An antibody Fv against a MerR family protein from Bosea

An aspartate at the entrance to a largely nonpolar helix marks this site on a MerR HTH regulatory family protein from Bosea. All structures and binding changes described here come from computation, and none has been measured.

Target: MLLPDEVRPRLKNDEAAAALGVKPDTLKAWRSRGVGPAFVRVNGAIRYDPVDIAVYLGARRVEPRA

Starting Fv: VH: QVQLQESGPGLVKPSETLSLTCTVSGGSISGGHQDWGWIRQPPGKGLEWIGSISHSGTTYYNPSLKSRVTISVDTSKNQFSLKMNSMTAADTAVYYCARIIFFKLKKVIKISIMLFDYWGQGTLVTVSS VL: QSALTQPPSVSGAPGQRVAISCTGSSAYIGPGNYVHWYQQLPRTAPKLLIYGNSTRASGVPDRFSGSQSGTSASLVITGLQPEDEADYFCQSIDQSLDAGVFGTGTKVTVL

Folding the sequences together gives this model.
Amino acid sequence: MLLPDEVRPRLKNDEAAAALGVKPDTLKAWRSRGVGPAFVRVNGAIRYDPVDIAVYLGARRVEPRA
Amino acid sequence: QVQLQESGPGLVKPSETLSLTCTVSGGSISGGHQDWGWIRQPPGKGLEWIGSISHSGTTYYNPSLKSRVTISVDTSKNQFSLKMNSMTAADTAVYYCARIIFFKLKKVIKISIMLFDYWGQGTLVTVSS
Amino acid sequence: QSALTQPPSVSGAPGQRVAISCTGSSAYIGPGNYVHWYQQLPRTAPKLLIYGNSTRASGVPDRFSGSQSGTSASLVITGLQPEDEADYFCQSIDQSLDAGVFGTGTKVTVL
Repeated sequence: MLLPDEVRPRLKNDEAAAALGVKPDTLKAWRSRGVGPAFVRVNGAIRYDPVDIAVYLGARRVEPRA
Repeated sequence: QVQLQESGPGLVKPSETLSLTCTVSGGSISGGHQDWGWIRQPPGKGLEWIGSISHSGTTYYNPSLKSRVTISVDTSKNQFSLKMNSMTAADTAVYYCARIIFFKLKKVIKISIMLFDYWGQGTLVTVSS
Repeated sequence: QSALTQPPSVSGAPGQRVAISCTGSSAYIGPGNYVHWYQQLPRTAPKLLIYGNSTRASGVPDRFSGSQSGTSASLVITGLQPEDEADYFCQSIDQSLDAGVFGTGTKVTVL
């Protein structure tokens, strides 16, 4: 018997922006430019999986002497 | 691009201290948002998380090993290290270092993420009686 | 009793489908507590295969898929290939201890 995937909680734009430490409009601009964490559209609404935010943050380094 | 390499002795006598070092290349260990950790695997057996150190210097240890383990960072050498006291034959294993993505989000929903996205090749440590 | 239990082994002929279960309590598998999977080829280090229950790591073929329901997770390999012969580990976190927890491991044998 195959078990269906459980629906995972996803973050709205403002919740995702808060988790990333940016303003909601900044996150909207990132999507326009094709950068930032992966996201999906559900009936036009933008949603972020927290794991994609975590991977995005983990993949980006803060250069200490830039 | 990030690479990790373990180094240290392959043979340790019972009751002595294991000292291992992980050298990170292709990226800086300091100033980032990654954690760094140690995992071990006894021959023919599974994986056991030993502990980790956060980018801010906070340490986390497997409760079963906590009394014997110290993890530290040397930013000048781009290295982090494992010391494990009072070694026994049961501690014979391949020891891996790894980069960790660790993320918690408590104010929206309760979410905890820990995954190991880059691993060293591993080093066998034998504890001979 | 292990926190995350996997079958010790599964096998299949080339081209077949195999599935690996990872069963835990709600302390380790559930909403907001993701399961990740690692592939360990013989005599090599583990490699991240699936993260966040179902997302393939870079370079992982789409014949590998992951899912989670209730307190169980599953890794499925379709179109089984000889190079898939390896050990597979699930992994999550104990949120109360911030401690990594690995499954017991599954050996996949290609017949």

Numbering runs sequentially along each chain, without an antibody scheme. The aspartate, target Asp49, hydrogen-bonds to light-chain Tyr34. The helix beyond it, Pro50 to Ala59, meets Ile101, Phe103, Ile111 and Ile113 of heavy-chain CDR-H3. Each mutant is built on and compared with the reference, the best design so far.

Once heavy-chain His55 is changed to Tyr, affinity is predicted to be about the same. Neither ring makes steady contact from this CDR-H2 position, and the reference stands.

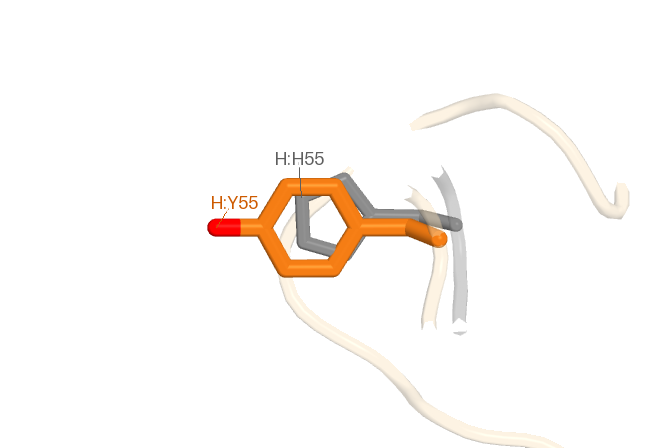
Heavy-chain His55 to Tyr, with the old side chain gray and the new one orange; target residues, blue in other views, are too distant to draw. In every panel, a dashed line is a polar contact in that particular model; some don't hold up in repeat predictions, and the text doesn't count them.

Carrying heavy-chain Gly32 to Thr and Ile113 to His, the modelled complex appears far less stable. Gly32 has no steady contact, whereas Ile113 rests on target Pro50, Val51 and Ala54. A polar imidazole probably suits that patch poorly, but the mutant cannot be placed reliably and neither substitution is isolated.

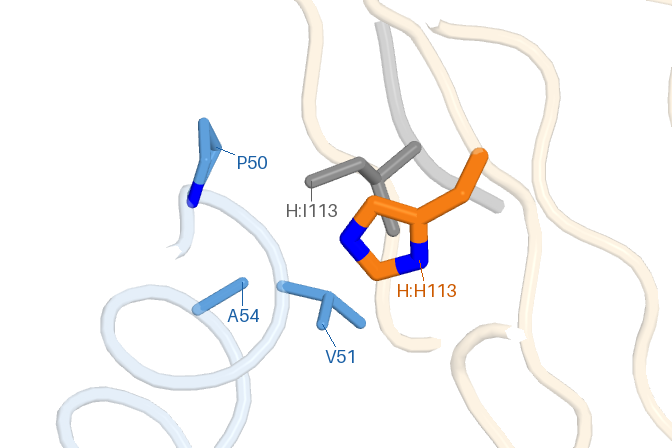
Heavy-chain Ile113 to His beside target Pro50, Val51 and Ala54.

With heavy-chain Ile111 to Ser and light-chain Gly52 to Met introduced, predicted affinity falls sharply. Ile111 lies against target Pro50, and Gly52 of CDR-L2 grazes Arg8 and Val51. No dependable binding mode emerges; lost nonpolar cover, crowding by methionine or both could be responsible.

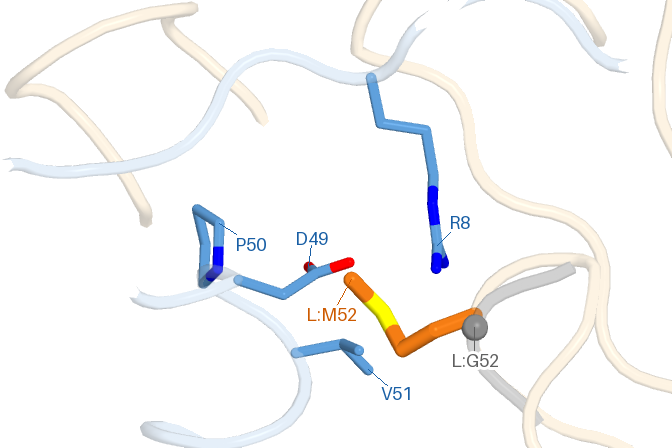
Light-chain Gly52 to Met, overlaid on the earlier pose, near target Arg8, Asp49, Pro50 and Val51.

Once heavy-chain His33 becomes Asn, affinity is expected to be essentially unchanged. This CDR-H1 histidine only brushes target Leu57, Arg60 and Val62, and asparagine still brushes Leu57. Such glancing contacts seem to count for little, and the reference stays.

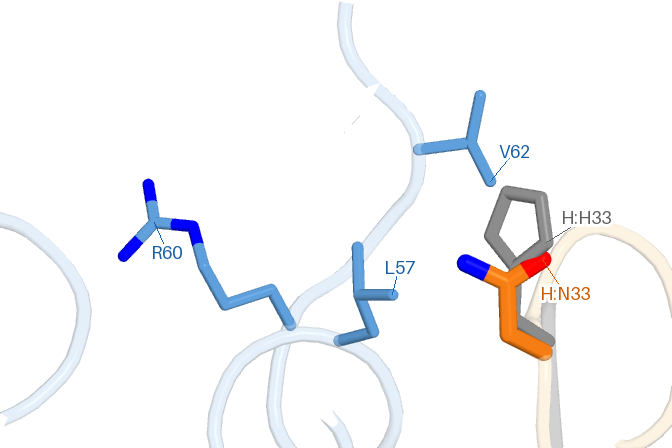
Heavy-chain His33 to Asn near target Leu57, Arg60 and Val62.

Carrying heavy-chain Phe103 to Leu and light-chain Tyr34 to Leu, the complex is predicted to be less stable. Leu103 keeps target Ile53 and Ala54 but no longer reaches Leu57. Leu34 keeps Arg8 but loses Val51 and Asp49, having no hydroxyl to offer the carboxylate. Either loss could matter.

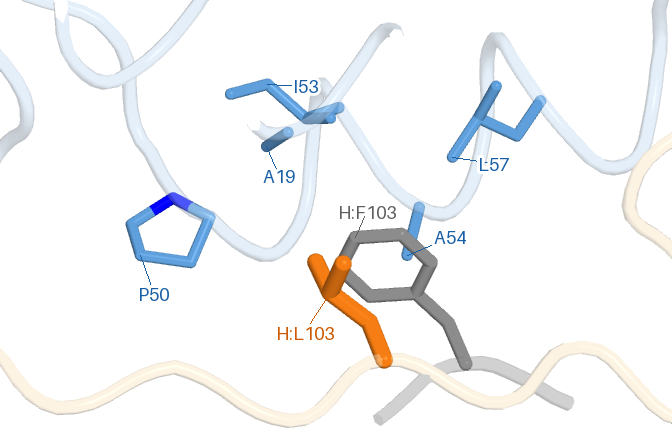
Heavy-chain Phe103 to Leu among target Ala19, Pro50, Ile53, Ala54 and Leu57.

With heavy-chain Ile101 to Gly and Ile113 to Val introduced, computed affinity drops steeply. The isoleucines together cover target Pro50, Val51, Ala54 and Val55. The mutant's position is uncertain, but trimming both plausibly leaves the helix face poorly covered.

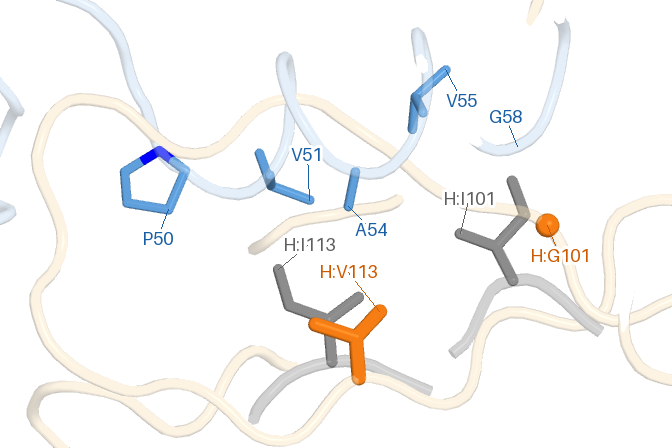
Heavy-chain Ile101 to Gly and Ile113 to Val, overlaid on the earlier pose, with target Pro50, Val51, Ala54, Val55 and Gly58.

Once heavy-chain Gly26 is replaced by Asp, predicted affinity is much as before. The glycine, in CDR-H1, skims target Arg61, but the aspartate forms no steady contact despite its complementary charge. The substitution is not kept.

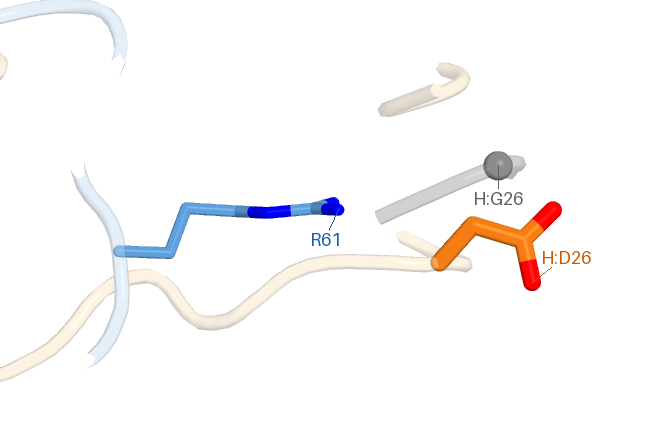
Heavy-chain Gly26 to Asp near target Arg61.

Carrying heavy-chain Ile101 to Trp and light-chain Tyr51 to Phe, the modelled complex appears much less stable. Ile101 contacts target Ala54 and Val55, and Tyr51, a framework residue, contacts Val51 and Val55. The indole may be too bulky, although without a trustworthy structure the missing hydroxyl cannot be excluded.

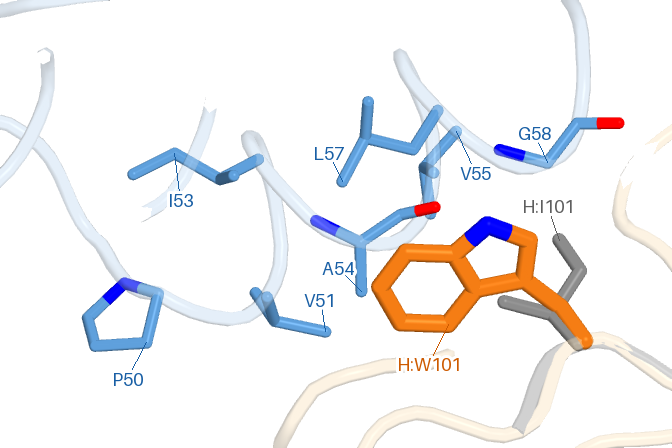
Heavy-chain Ile101 to Trp, overlaid on the earlier pose, along the target helix from Pro50 to Gly58.

With heavy-chain His33 to Val and light-chain Tyr34 to Met introduced, predicted affinity falls. The mutant has no well-defined placement. Since position 33 tolerates asparagine, suspicion leans toward the CDR-L1 tyrosine: methionine, like leucine, cannot reproduce its hydrogen bond to target Asp49.

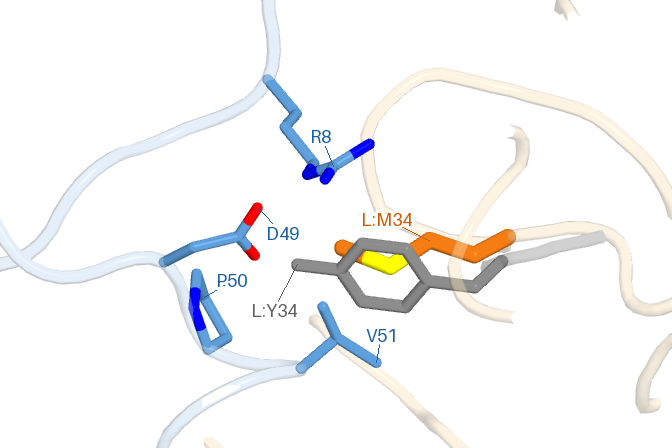
Light-chain Tyr34 to Met beside target Arg8, Asp49, Pro50 and Val51.

Once heavy-chain Lys107 is changed to Phe, affinity is predicted to be higher. The lysine, in CDR-H3, has no steady partner, while the ring settles against target Pro9, Arg10, Leu11 and Glu15. Burying leucine, proline and the aliphatic parts of charged side chains probably supplies the gain. This mutant becomes the reference.

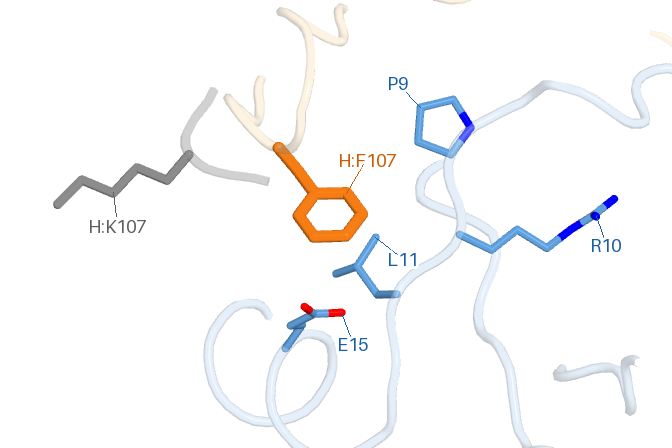
Heavy-chain Lys107 to Phe, with the earlier binder overlaid on the new pose, beside target Pro9, Arg10, Leu11 and Glu15.

Carrying heavy-chain Met114 to Gly and light-chain Gly32 to Asp, the modelled complex appears more stable. Position 114 makes no steady contact either way, and position 32 merely trades a faint touch on target Arg8 for one on Pro9. Elsewhere, heavy-chain Phe107 leaves target Pro9, Arg10 and Leu11 for Ala18 and Ala19, while heavy-chain Val108 takes up Leu11. The benefit may therefore come indirectly, from a resettled CDR-H3. Both substitutions enter the reference.

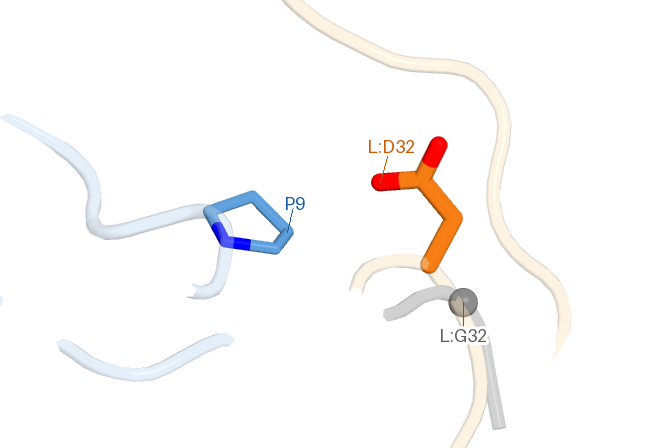
Light-chain Gly32 to Asp near target Pro9.

With heavy-chain Ile101 to Phe introduced, predicted affinity falls sharply. The isoleucine now fits against target Ala54, Val55 and Gly58, and this substitution alone leaves no convincing binding mode. Taken with the glycine and tryptophan mutants, it suggests a need for a medium-sized aliphatic side chain.

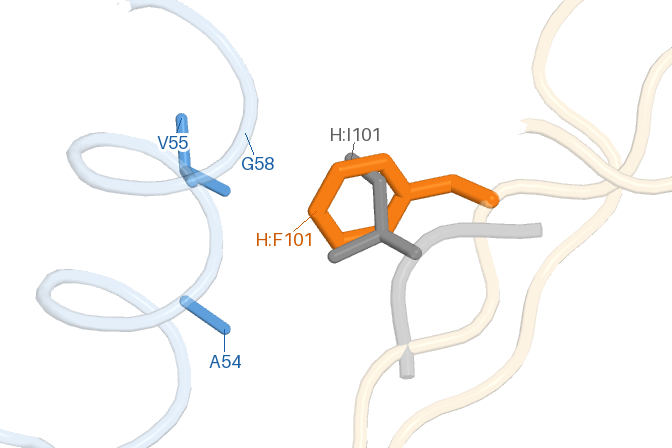
Heavy-chain Ile101 to Phe against target Ala54, Val55 and Gly58.

Once heavy-chain Gly31 becomes Ser and Lys110 becomes Arg, affinity is expected to be far lower. Gly31 in CDR-H1 just grazes target Val62, Lys110 in CDR-H3 has no steady contact, and the mutant's placement is unresolved. The contacts do not explain this loss.

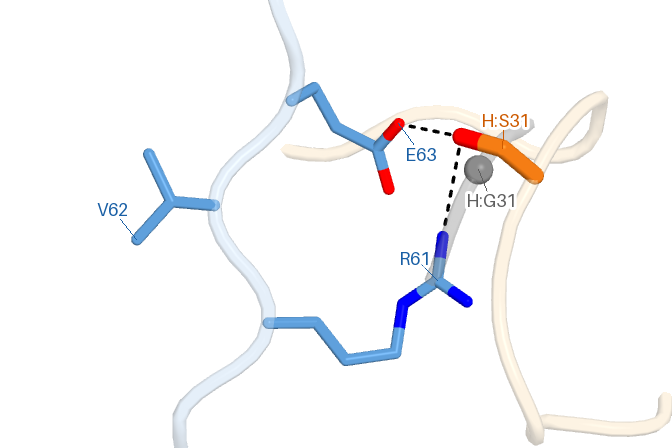
Heavy-chain Gly31 to Ser near target Arg61, Val62 and Glu63.

Carrying light-chain Gly52 to Phe, the modelled complex appears far less stable. The glycine sits just within reach of target Val51, and the mutant finds no reliable fit. As with methionine, a large side chain probably lacks room here.

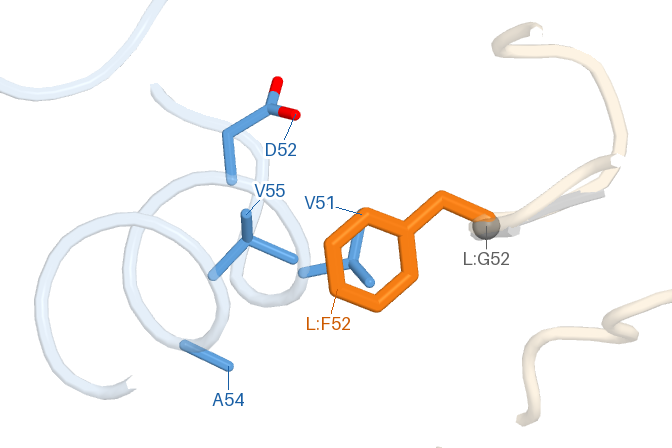
Light-chain Gly52 to Phe, overlaid on the earlier pose, near target Val51, Asp52, Ala54 and Val55.

With heavy-chain Ser56 to Arg and light-chain Thr55 to Arg introduced, predicted affinity rises. Neither original residue has a steady contact, nor does Arg56 in CDR-H2. Arg55 in CDR-L2, however, lies along target Val51 and forms salt bridges with Asp49 and Asp52. A long, positive side chain suits this acidic pair and is the likelier source of the gain, though it is not tested alone. Both substitutions join the reference.

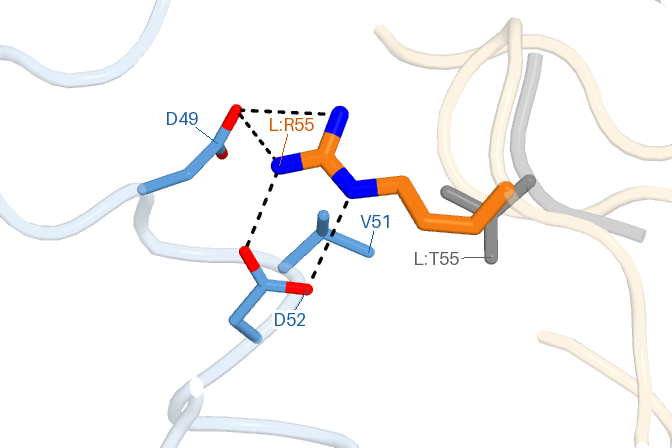
Light-chain Thr55 to Arg with target Asp49, Val51 and Asp52.

Once heavy-chain Gln34 is changed to Leu and Val108 to Ile, computed affinity is about the same. Position 34, in CDR-H1, exchanges a hydrogen bond to the backbone of target Gly58 for nonpolar contact with that residue. Ile108 meets target Leu11 and Glu15 just as valine does. The reference is retained.

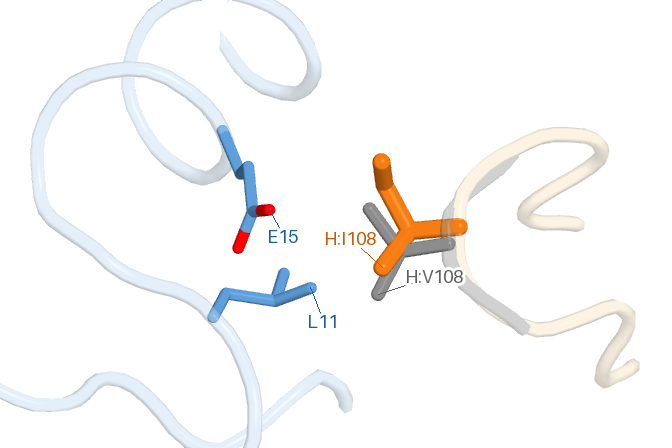
Heavy-chain Val108 to Ile beside target Leu11 and Glu15.

The best design overall thus carries heavy-chain Ser56 to Arg, Lys107 to Phe and Met114 to Gly, with light-chain Gly32 to Asp and Thr55 to Arg. It is predicted to bind far better than the starting Fv, with moderate confidence in the modelled interface.

Final Fv: VH: QVQLQESGPGLVKPSETLSLTCTVSGGSISGGHQDWGWIRQPPGKGLEWIGSISHRGTTYYNPSLKSRVTISVDTSKNQFSLKMNSMTAADTAVYYCARIIFFKLKFVIKISIGLFDYWGQGTLVTVSS VL: QSALTQPPSVSGAPGQRVAISCTGSSAYIGPDNYVHWYQQLPRTAPKLLIYGNSRRASGVPDRFSGSQSGTSASLVITGLQPEDEADYFCQSIDQSLDAGVFGTGTKVTVL

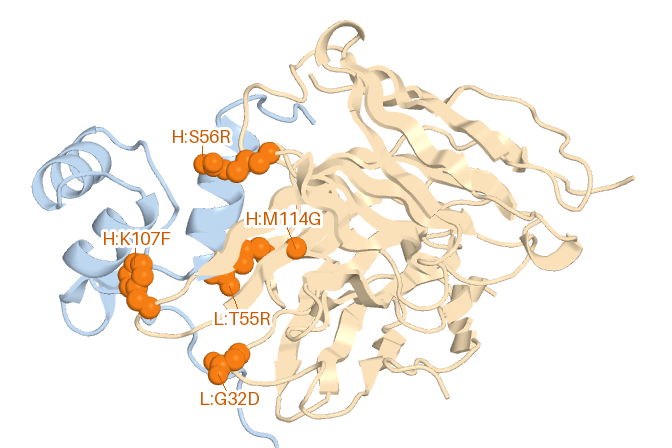
The final complex, with the target pale blue, the Fv pale orange and the side chains that differ from the start as orange spheres.

The predictions favor close nonpolar cover of the target helix from Pro50 to Gly58, with isoleucines at heavy-chain 101 and 113 and phenylalanine at 103. They favor extending that cover to target Leu11, Glu15, Ala18 and Ala19 through an aromatic ring at heavy-chain 107 and valine or isoleucine at 108. At target Asp49 and Asp52, they point to the hydrogen bond from light-chain Tyr34 and the charge of light-chain Arg55.

They most directly disfavor an aromatic ring at heavy-chain 101 and bulk in place of light-chain Gly52. On the weaker evidence of paired substitutions, they also discourage shrinking the nonpolar CDR-H3 contacts, making them polar or replacing light-chain Tyr34.